# A nanobody against PurS, one mutation at a time

A surface made of β-strands beside a helix poses a mixed chemical problem. An exposed strand offers backbone hydrogen bonds, while the charged and polar side chains around it need partners that make up for the water they lose. Our target is such a surface on PurS, a subunit of phosphoribosylformylglycinamidine synthase from a Chloroflexota bacterium, and the binder is a nanobody. All structures here are computed, and each mutation's effect is inferred from those predictions rather than measured.

Target sequence: MSETYLAHIRVYFKPGIHDPESETISRALGRLGFDQIASLSAGKFFDVNIEAGDADDASKIARQMCDTLLANPVIETYSVEIVD

Starting nanobody, numbered sequentially along the chain: EVQLLESGGGLVQAGDSLRLSCAASGRTSSILTMGWFRQAPGKEREFVAAIDWVEGSTYYADSVKGRFTISRDNAKNTVYLQMNSLKPEDTAIYYCAASRVYSERTYSEPEGYKYWGQGTQVTVSS

Predicted structure:
């Protein structure tokens, strides 16, 4: 019998990878007067309700979603948390 | 609430081996990563090793690769650190840490871990 688990998934660019969206946002904030920015990064997040037998299974399913589609393994990395 | 208890520290000579254990208790079903960190006097806490609790993938700091092995026993909720070929620079307090988050990026960062043990002293004499 399966239960529903909420997975918090965040997808980020890998360190050292050029991130044009973050650079564009950072420049725009600078033009608006926010000169205090030391660094800025942007990413995607997904909140996914997953039917699974337990939290370990839900984690495996969420990682498969990231490995298959949600993250590009060449330029991105991800994190997964299963929320109780 | 998760509680972590380290054991196995002690005084050894250079070249010796030592095995640390960390037993997790409490609400352990959502732990996804466990790791070991160490702190020498006057230095910042540094990453040693981590293990993906679900799939068993292991990660190591460059300074310990080939000498240290992290492993787990899921039935006992315990992680181990086998330390071989110990050097005086390995002298430190070793801390066990646990996280509810799986990440390939942050396994080496202390800020990625919510739960910490009290530490166990490892001293390596020359």
């Amino acid at each position: 019998m399966s239960e529903t688990y909420l997975a918090h998934i965040r997808v980020y660019f890998k360190p050292g990878i050029h991130d044009p969206e973050s650079e564009t946002i950072s420049r725009a904030l600078g033009r608006l007067g926010f000169d205090q920015i030391a660094s800025l990064s942007a990413g995607k997040f997904f909140d996914v309700n997953i039917e699974a037998g337990d939290a370990d299974d839900a984690s495996k399913i969420a990682r498969q979603m990231c490995d298959t589609l949600l993250a590009n393994p060449v330029i991105e990395t991800y994190s997964v948390e299963i929320v109780d | 609430e998760v509680q972590l208890l380290e054991s196995g520290g002690g005084l050894v000579q250079a070249g010796d081996s030592l095995r640390l254990s960390c037993a997790a208790s409490g609400r352990t079903s959502s732990i996804l990563t466990m790791g070991w960190f160490r702190q020498a006097p006057g230095k910042e806490r540094e990453f040693v090793a981590a293990i993906d609790w679900v799939e068993g993938s292991t990660y190591y700091a460059d300074s310990v690769k080939g000498r240290f092995t992290i492993s787990r026993d899921n039935a006992k909720n315990t992680v181990y650190l086998q330390m071989n070929s110990l050097k005086p620079e390995d002298t430190a307090i070793y801390y066990c840490a646990a996280s509810r988050v799986y990440s390939e990026r942050t396994y080496s960062e202390p800020e990625g871990y919510k739960y910490w043990g009290q530490g166990t002293q490892v001293t390596v004499s020359s």

In the starting model, nanobody R27, S30 and R100 converge on D84 in a target loop. CDR2 meets the target helix bearing D56, S59, K60 and R63, while CDR3 lies along the target strand from Y78 to E81. Each variant is compared with the template, the best design so far.

## V54W

This mutation is expected to hurt. In CDR2, V54 rests against D56 and K60 of the target helix. With tryptophan the model cannot place the nanobody reliably, perhaps because the large indole does not fit there.

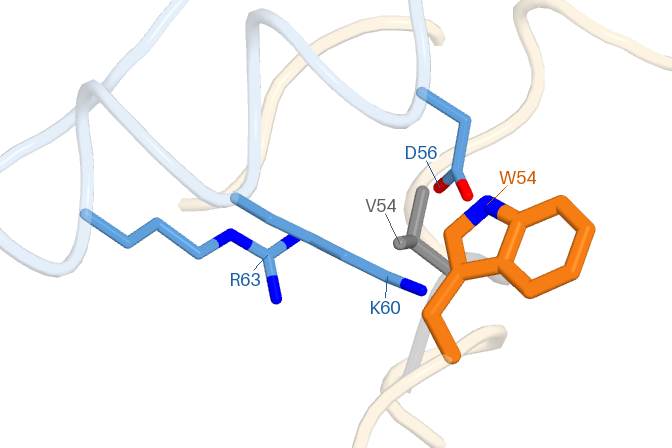
V54W near target D56, K60 and R63, with the old side chain gray, the new one orange and target residues blue. Here and below, any dashes link polar atoms that lie close in one sampled model; a bond that most other predictions lack is treated as absent in the text.

## S30T

The modelled interface improves greatly. S30 in CDR1 hydrogen-bonds to target D84. Threonine keeps that bond and also packs against target I82 and D84, so its extra methyl group probably adds nonpolar contact without sacrificing the hydroxyl. S30T enters the template.

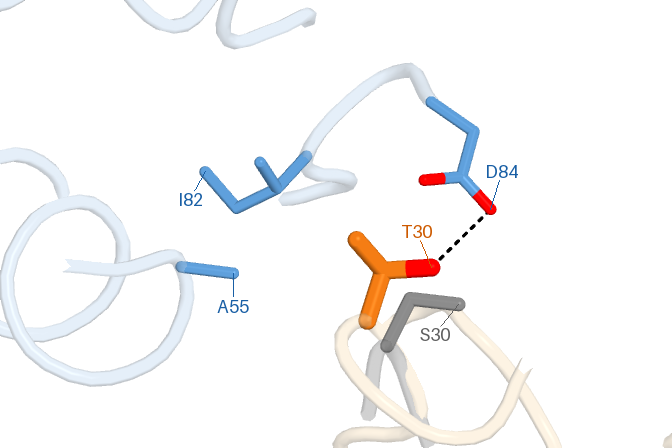
S30T with target A55, I82 and D84.

## Y102N

The variant ranks far worse. Y102 in CDR3 packs against target R63 and Y78 while its backbone hydrogen-bonds to that of target V80. Asparagine leaves no dependable binding geometry, suggesting that a small amide cannot replace the ring's broad surface.

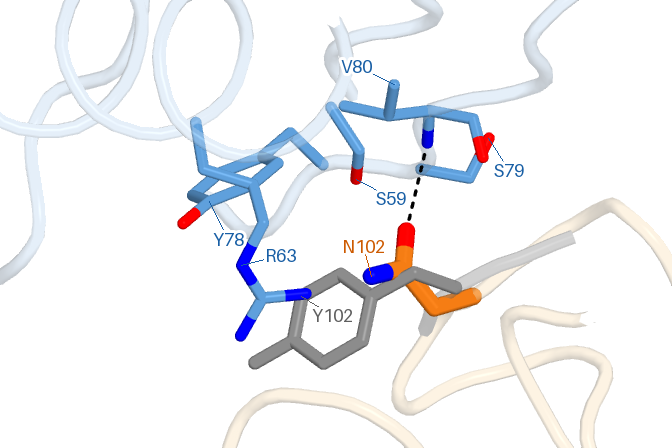
Y102N with target S59, R63, Y78, S79 and V80.

## D52N

This change is predicted to impair binding severely. D52 in CDR2 forms a salt bridge with target R63. Asparagine has nearly the same shape but no charge, and the predicted complex becomes uncertain, which points to the charge as the important feature.

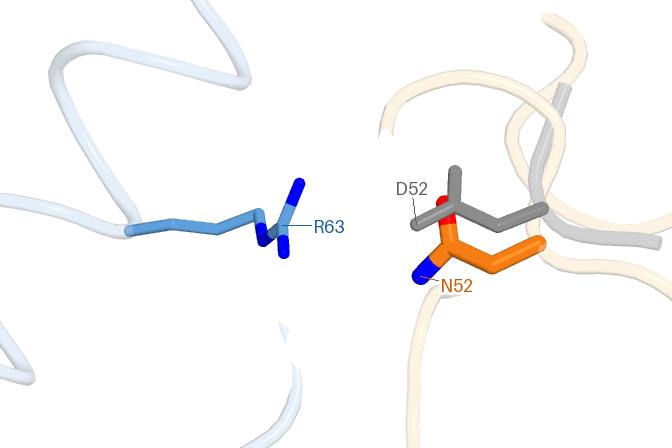
D52N with target R63.

## E104N

The ranking is essentially unchanged, so the template stays. E104 in CDR3 has no consistent partner, whereas asparagine packs against target Y78 and hydrogen-bonds to its backbone. Meanwhile, nanobody S103 leaves target S79, and R105 shifts from target P15 toward the like-charged K14. The gains and losses may cancel.

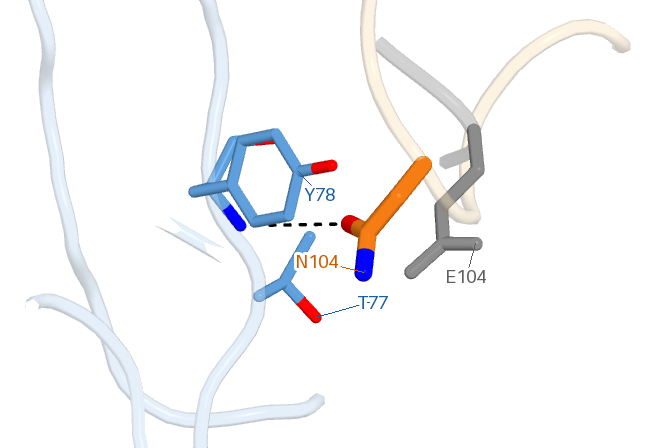
E104N with target T77 and Y78.

## V101L

Leucine is computed to be strongly unfavorable. V101 in CDR3 packs against target E81, but the longer side chain meets target S79 instead. Valine branches close to the backbone and favors an extended chain, which may suit a position next to the backbone pairing with target V80.

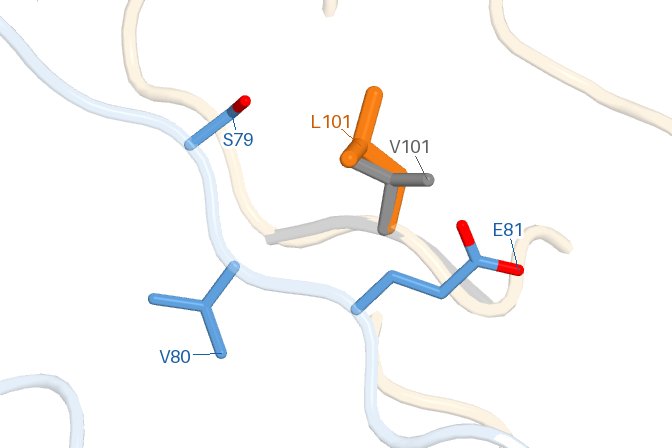
V101L with target S79, V80 and E81.

## R105Y

The variant ranks better. R105 in CDR3 lies against target Y12 and P15; tyrosine keeps P15 and exchanges Y12 for target K14 and T77. A neutral ring plausibly suits the proline and the lysine's hydrocarbon stem, and it removes a positive charge near that lysine. Although nanobody T30 loses its hydrogen bond to target D84, R105Y is carried forward.

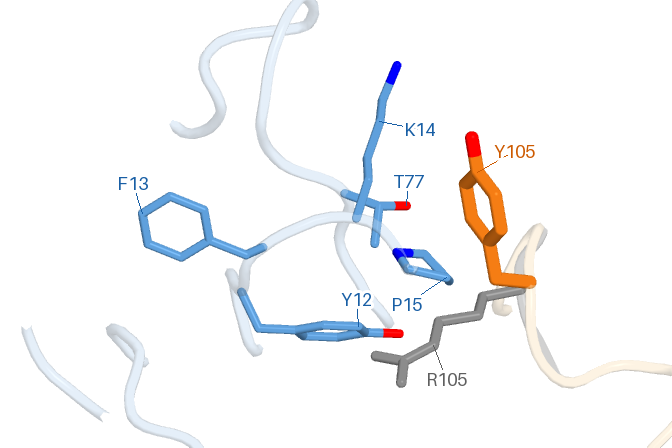
R105Y with target Y12, F13, K14, P15 and T77.

## L32H

Histidine is computed to be about neutral and is not retained. L32 in CDR1 packs against target S59. Histidine adds a hydrogen bond to it and reaches target E81 and I82. Elsewhere, nanobody V54 meets target R63 and nanobody K76 pairs with target D56, while S103 loses target S79. A richer set of contacts need not rank higher.

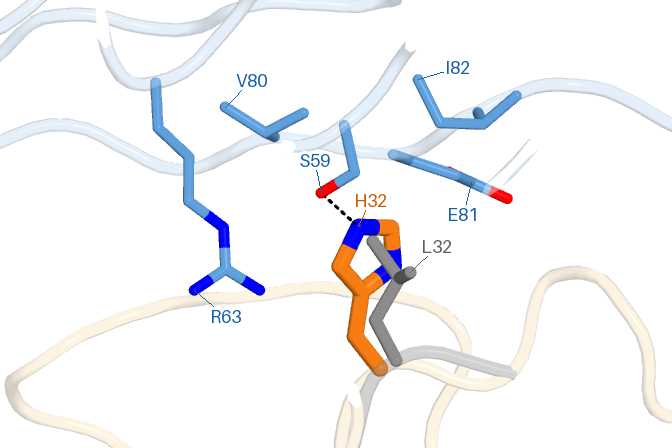
L32H with target S59, R63, V80, E81 and I82.

## Y102R

The modelled interface deteriorates sharply. The tyrosine's packing against target R63 and Y78 gives way to a complex with no reliable arrangement. Arginine lacks the aromatic ring and would put a positive charge beside R63, both likely costs.

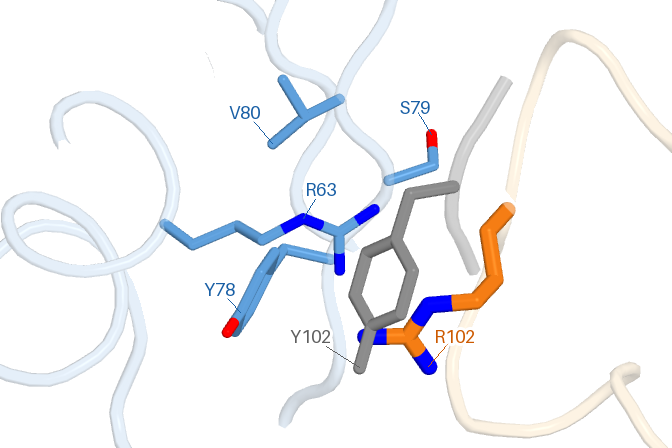
Y102R with target R63, Y78, S79 and V80.

## L32Q

Glutamine is predicted to improve binding. Where leucine only packs against target S59, the amide hydrogen-bonds to both S59 and target R63. CDR2 also engages the helix more fully, V54 touching target S59 and R63 and E55 touching target K60, though S103 leaves target S79. Since histidine also bonded to S59 without benefit, the link to R63 may be the difference. L32Q joins the template.

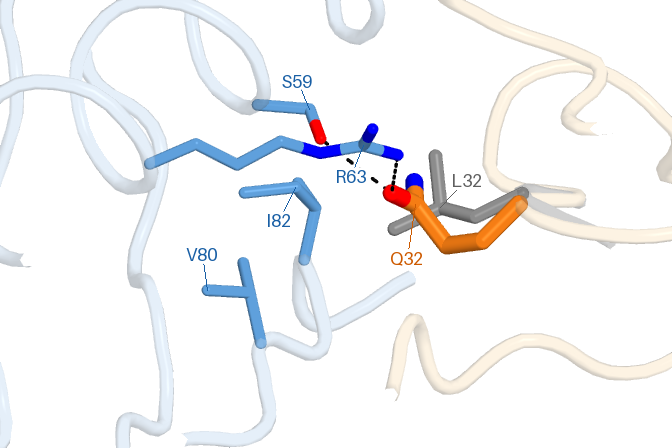
L32Q with target S59, R63, V80 and I82.

## S103A

This variant ranks about level with the template, which stays. S103 in CDR3 now hydrogen-bonds to target Y12. Alanine gives up that bond and packs against target S79, so the hydroxyl appears dispensable.

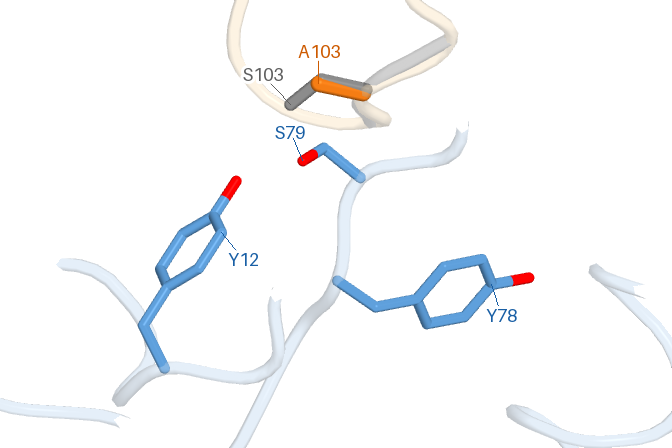
S103A with target Y12, Y78 and S79.

## Y107A

The modelled interface is essentially unaffected, and the mutation is not kept. Neither tyrosine nor alanine at this CDR3 position makes steady contact with the target, consistent with a site outside the interface.

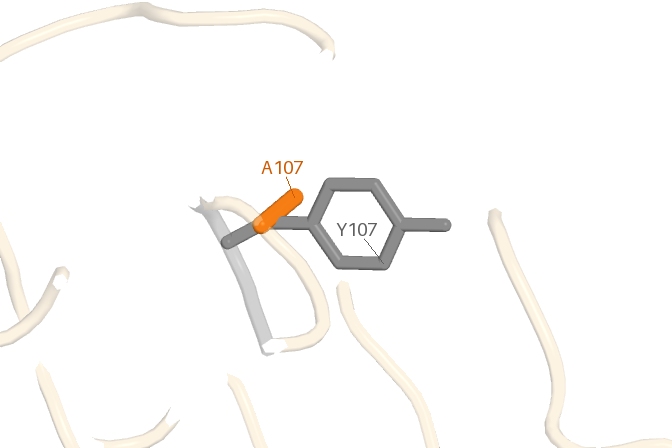
Y107A, with no target residue close enough to be drawn.

## Y102H

Little change in binding is predicted, and tyrosine stays. Histidine keeps the packing on target R63 and the backbone bond to target V80, but loses target Y78, and nanobody E55 leaves target K60. A smaller aromatic ring against R63 seems to suffice.

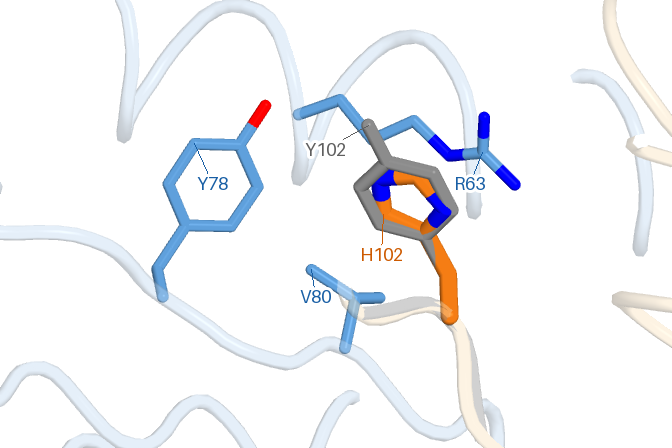
Y102H with target R63, Y78 and V80.

## D52Q

Glutamine is computed to be unfavorable. The salt bridge to target R63 disappears, and the new side chain finds no steady partner. Nanobody Q32 also loses its bond to R63, and V54 lifts off target S59 and R63. With both amides failing to replace it, the carboxylate probably holds R63 in place for its neighbors.

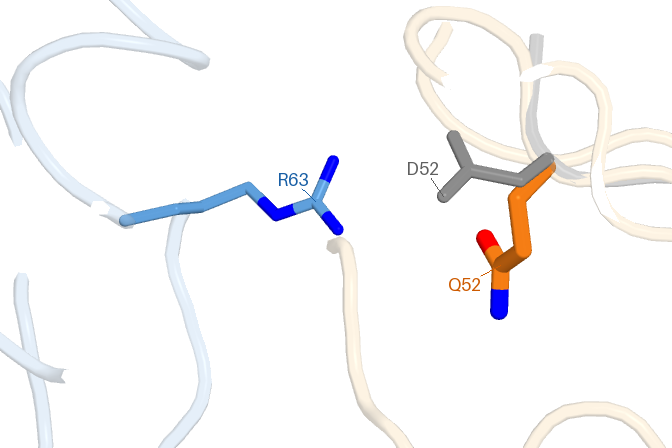
D52Q with target R63.

## S103R

The ranking hardly moves, leaving the template as it is. Arginine gives up serine's hydrogen bond to target Y12 and only grazes target Y12, Y78 and S79. Nanobody E104 gains contacts with target T77 and Y78 but approaches the like-charged target D67, and Y105 loses target P15. Position 103 seems tolerant of both small and large side chains.

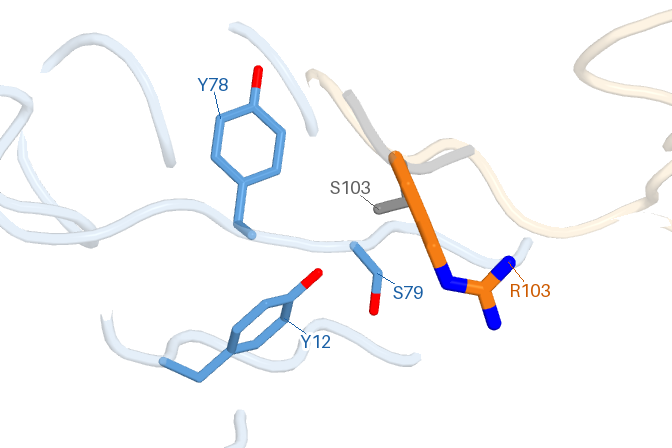
S103R with target Y12, Y78 and S79.

## Y102L

Leucine is expected to hurt. It preserves the contacts with target R63 and V80 but loses target Y78; nanobody E55 leaves target K60, and E104 gains a hydrogen bond to target T77. Histidine suffered the same losses without penalty, so they do not explain the result. A flat ring may simply lie better against arginine's guanidinium group than a branched aliphatic chain does.

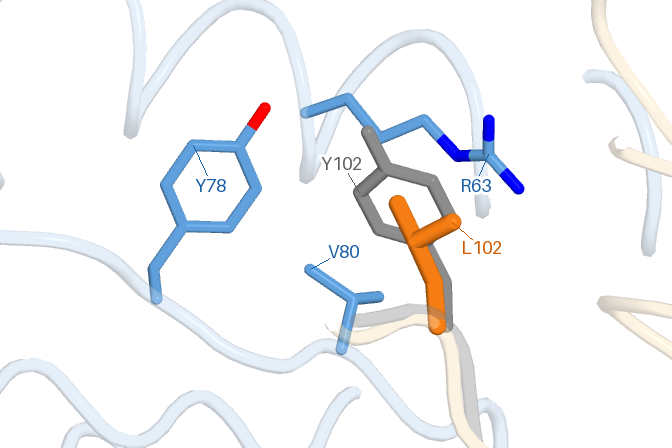
Y102L with target R63, Y78 and V80.

## Y102N on the current template

The variant again ranks far worse. This time asparagine is modelled touching target R63, with the backbone bond to target V80 intact but without tyrosine's contact with target Y78. Nanobody V54, E55 and Y105 lose target S59, K60 and K14, respectively, while S103 gains target S79. Backbone pairing alone appears unable to make up for the missing ring.

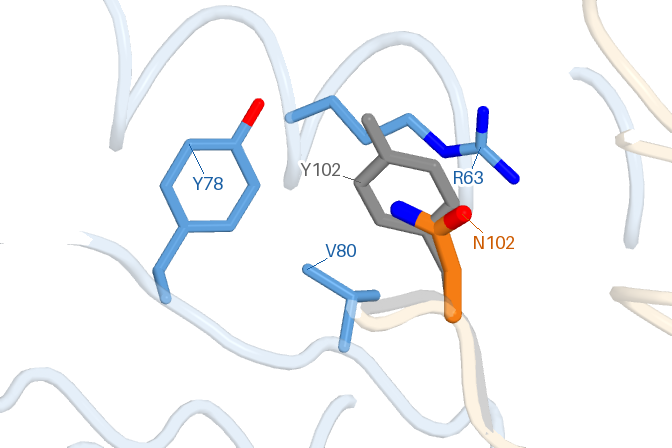
Y102N with target R63, Y78 and V80.

## Y102F

Phenylalanine is computed to be roughly neutral, and the template is unchanged. It reproduces tyrosine's packing on target R63 and Y78 and the backbone bond to target V80. The hydroxyl therefore seems to contribute little.

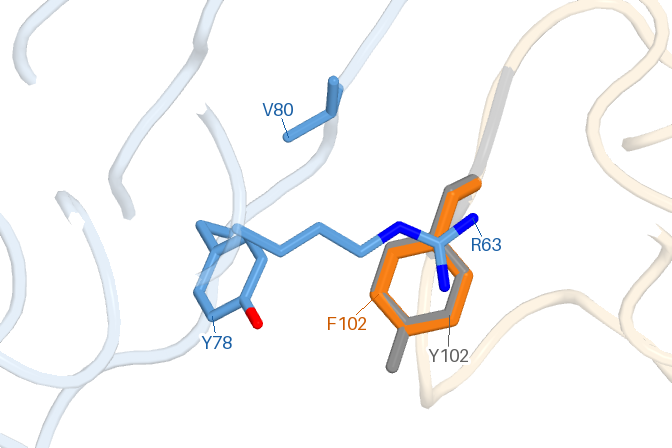
Y102F with target R63, Y78 and V80.

## V101N

The modelled interface deteriorates. Valine's packing against target E81 is replaced by glancing contact with target S79, V80 and E81, although nanobody Q32 gains a hydrogen bond to the V80 backbone. Like leucine, asparagine lacks valine's β-branch and fails to keep the E81 packing, suggesting that shape matters here.

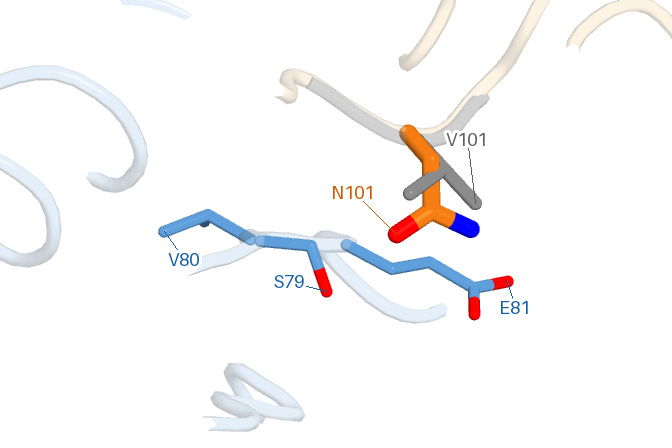
V101N with target S79, V80 and E81.

## The resulting design

The best design is S30T/L32Q/R105Y. It ranks far better than the starting nanobody, and its interface is predicted with confidence.

Final sequence: EVQLLESGGGLVQAGDSLRLSCAASGRTSTIQTMGWFRQAPGKEREFVAAIDWVEGSTYYADSVKGRFTISRDNAKNTVYLQMNSLKPEDTAIYYCAASRVYSEYTYSEPEGYKYWGQGTQVTVSS

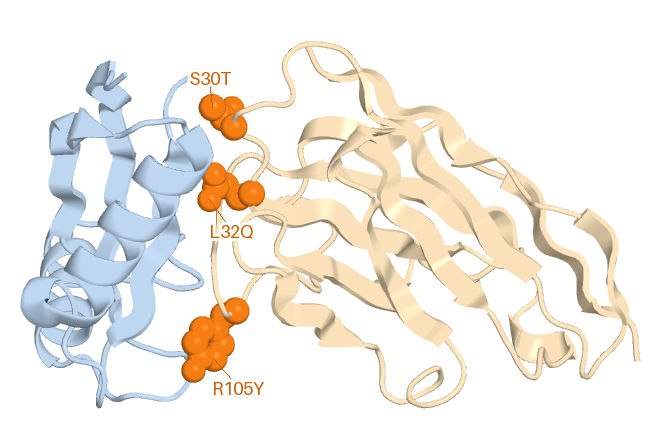
The final complex, with the target pale blue, the nanobody pale orange and the side chains that differ from the start as orange spheres.

## What the predictions favor against PurS

The modelled interface centers on target R63. The predictions favor surrounding it with a carboxylate at nanobody position 52, glutamine at 32 and an aromatic ring at 102, where tyrosine, phenylalanine and histidine rank alike. Along the target strand, they favor valine at nanobody 101, next to the backbone pairing with target V80.

At the edges, threonine is preferred at nanobody 30, against target I82 and D84, and tyrosine at 105, against target K14, P15 and T77. Nanobody R27 and R100 form salt bridges with D84, though neither is tested by mutation. Positions 103, 104 and 107 tolerate the substitutions tried without gaining from them.

The predictions argue against neutralizing nanobody D52, putting tryptophan at 54, replacing V101 with leucine or asparagine, and exchanging the ring at 102 for leucine or, above all, asparagine or arginine.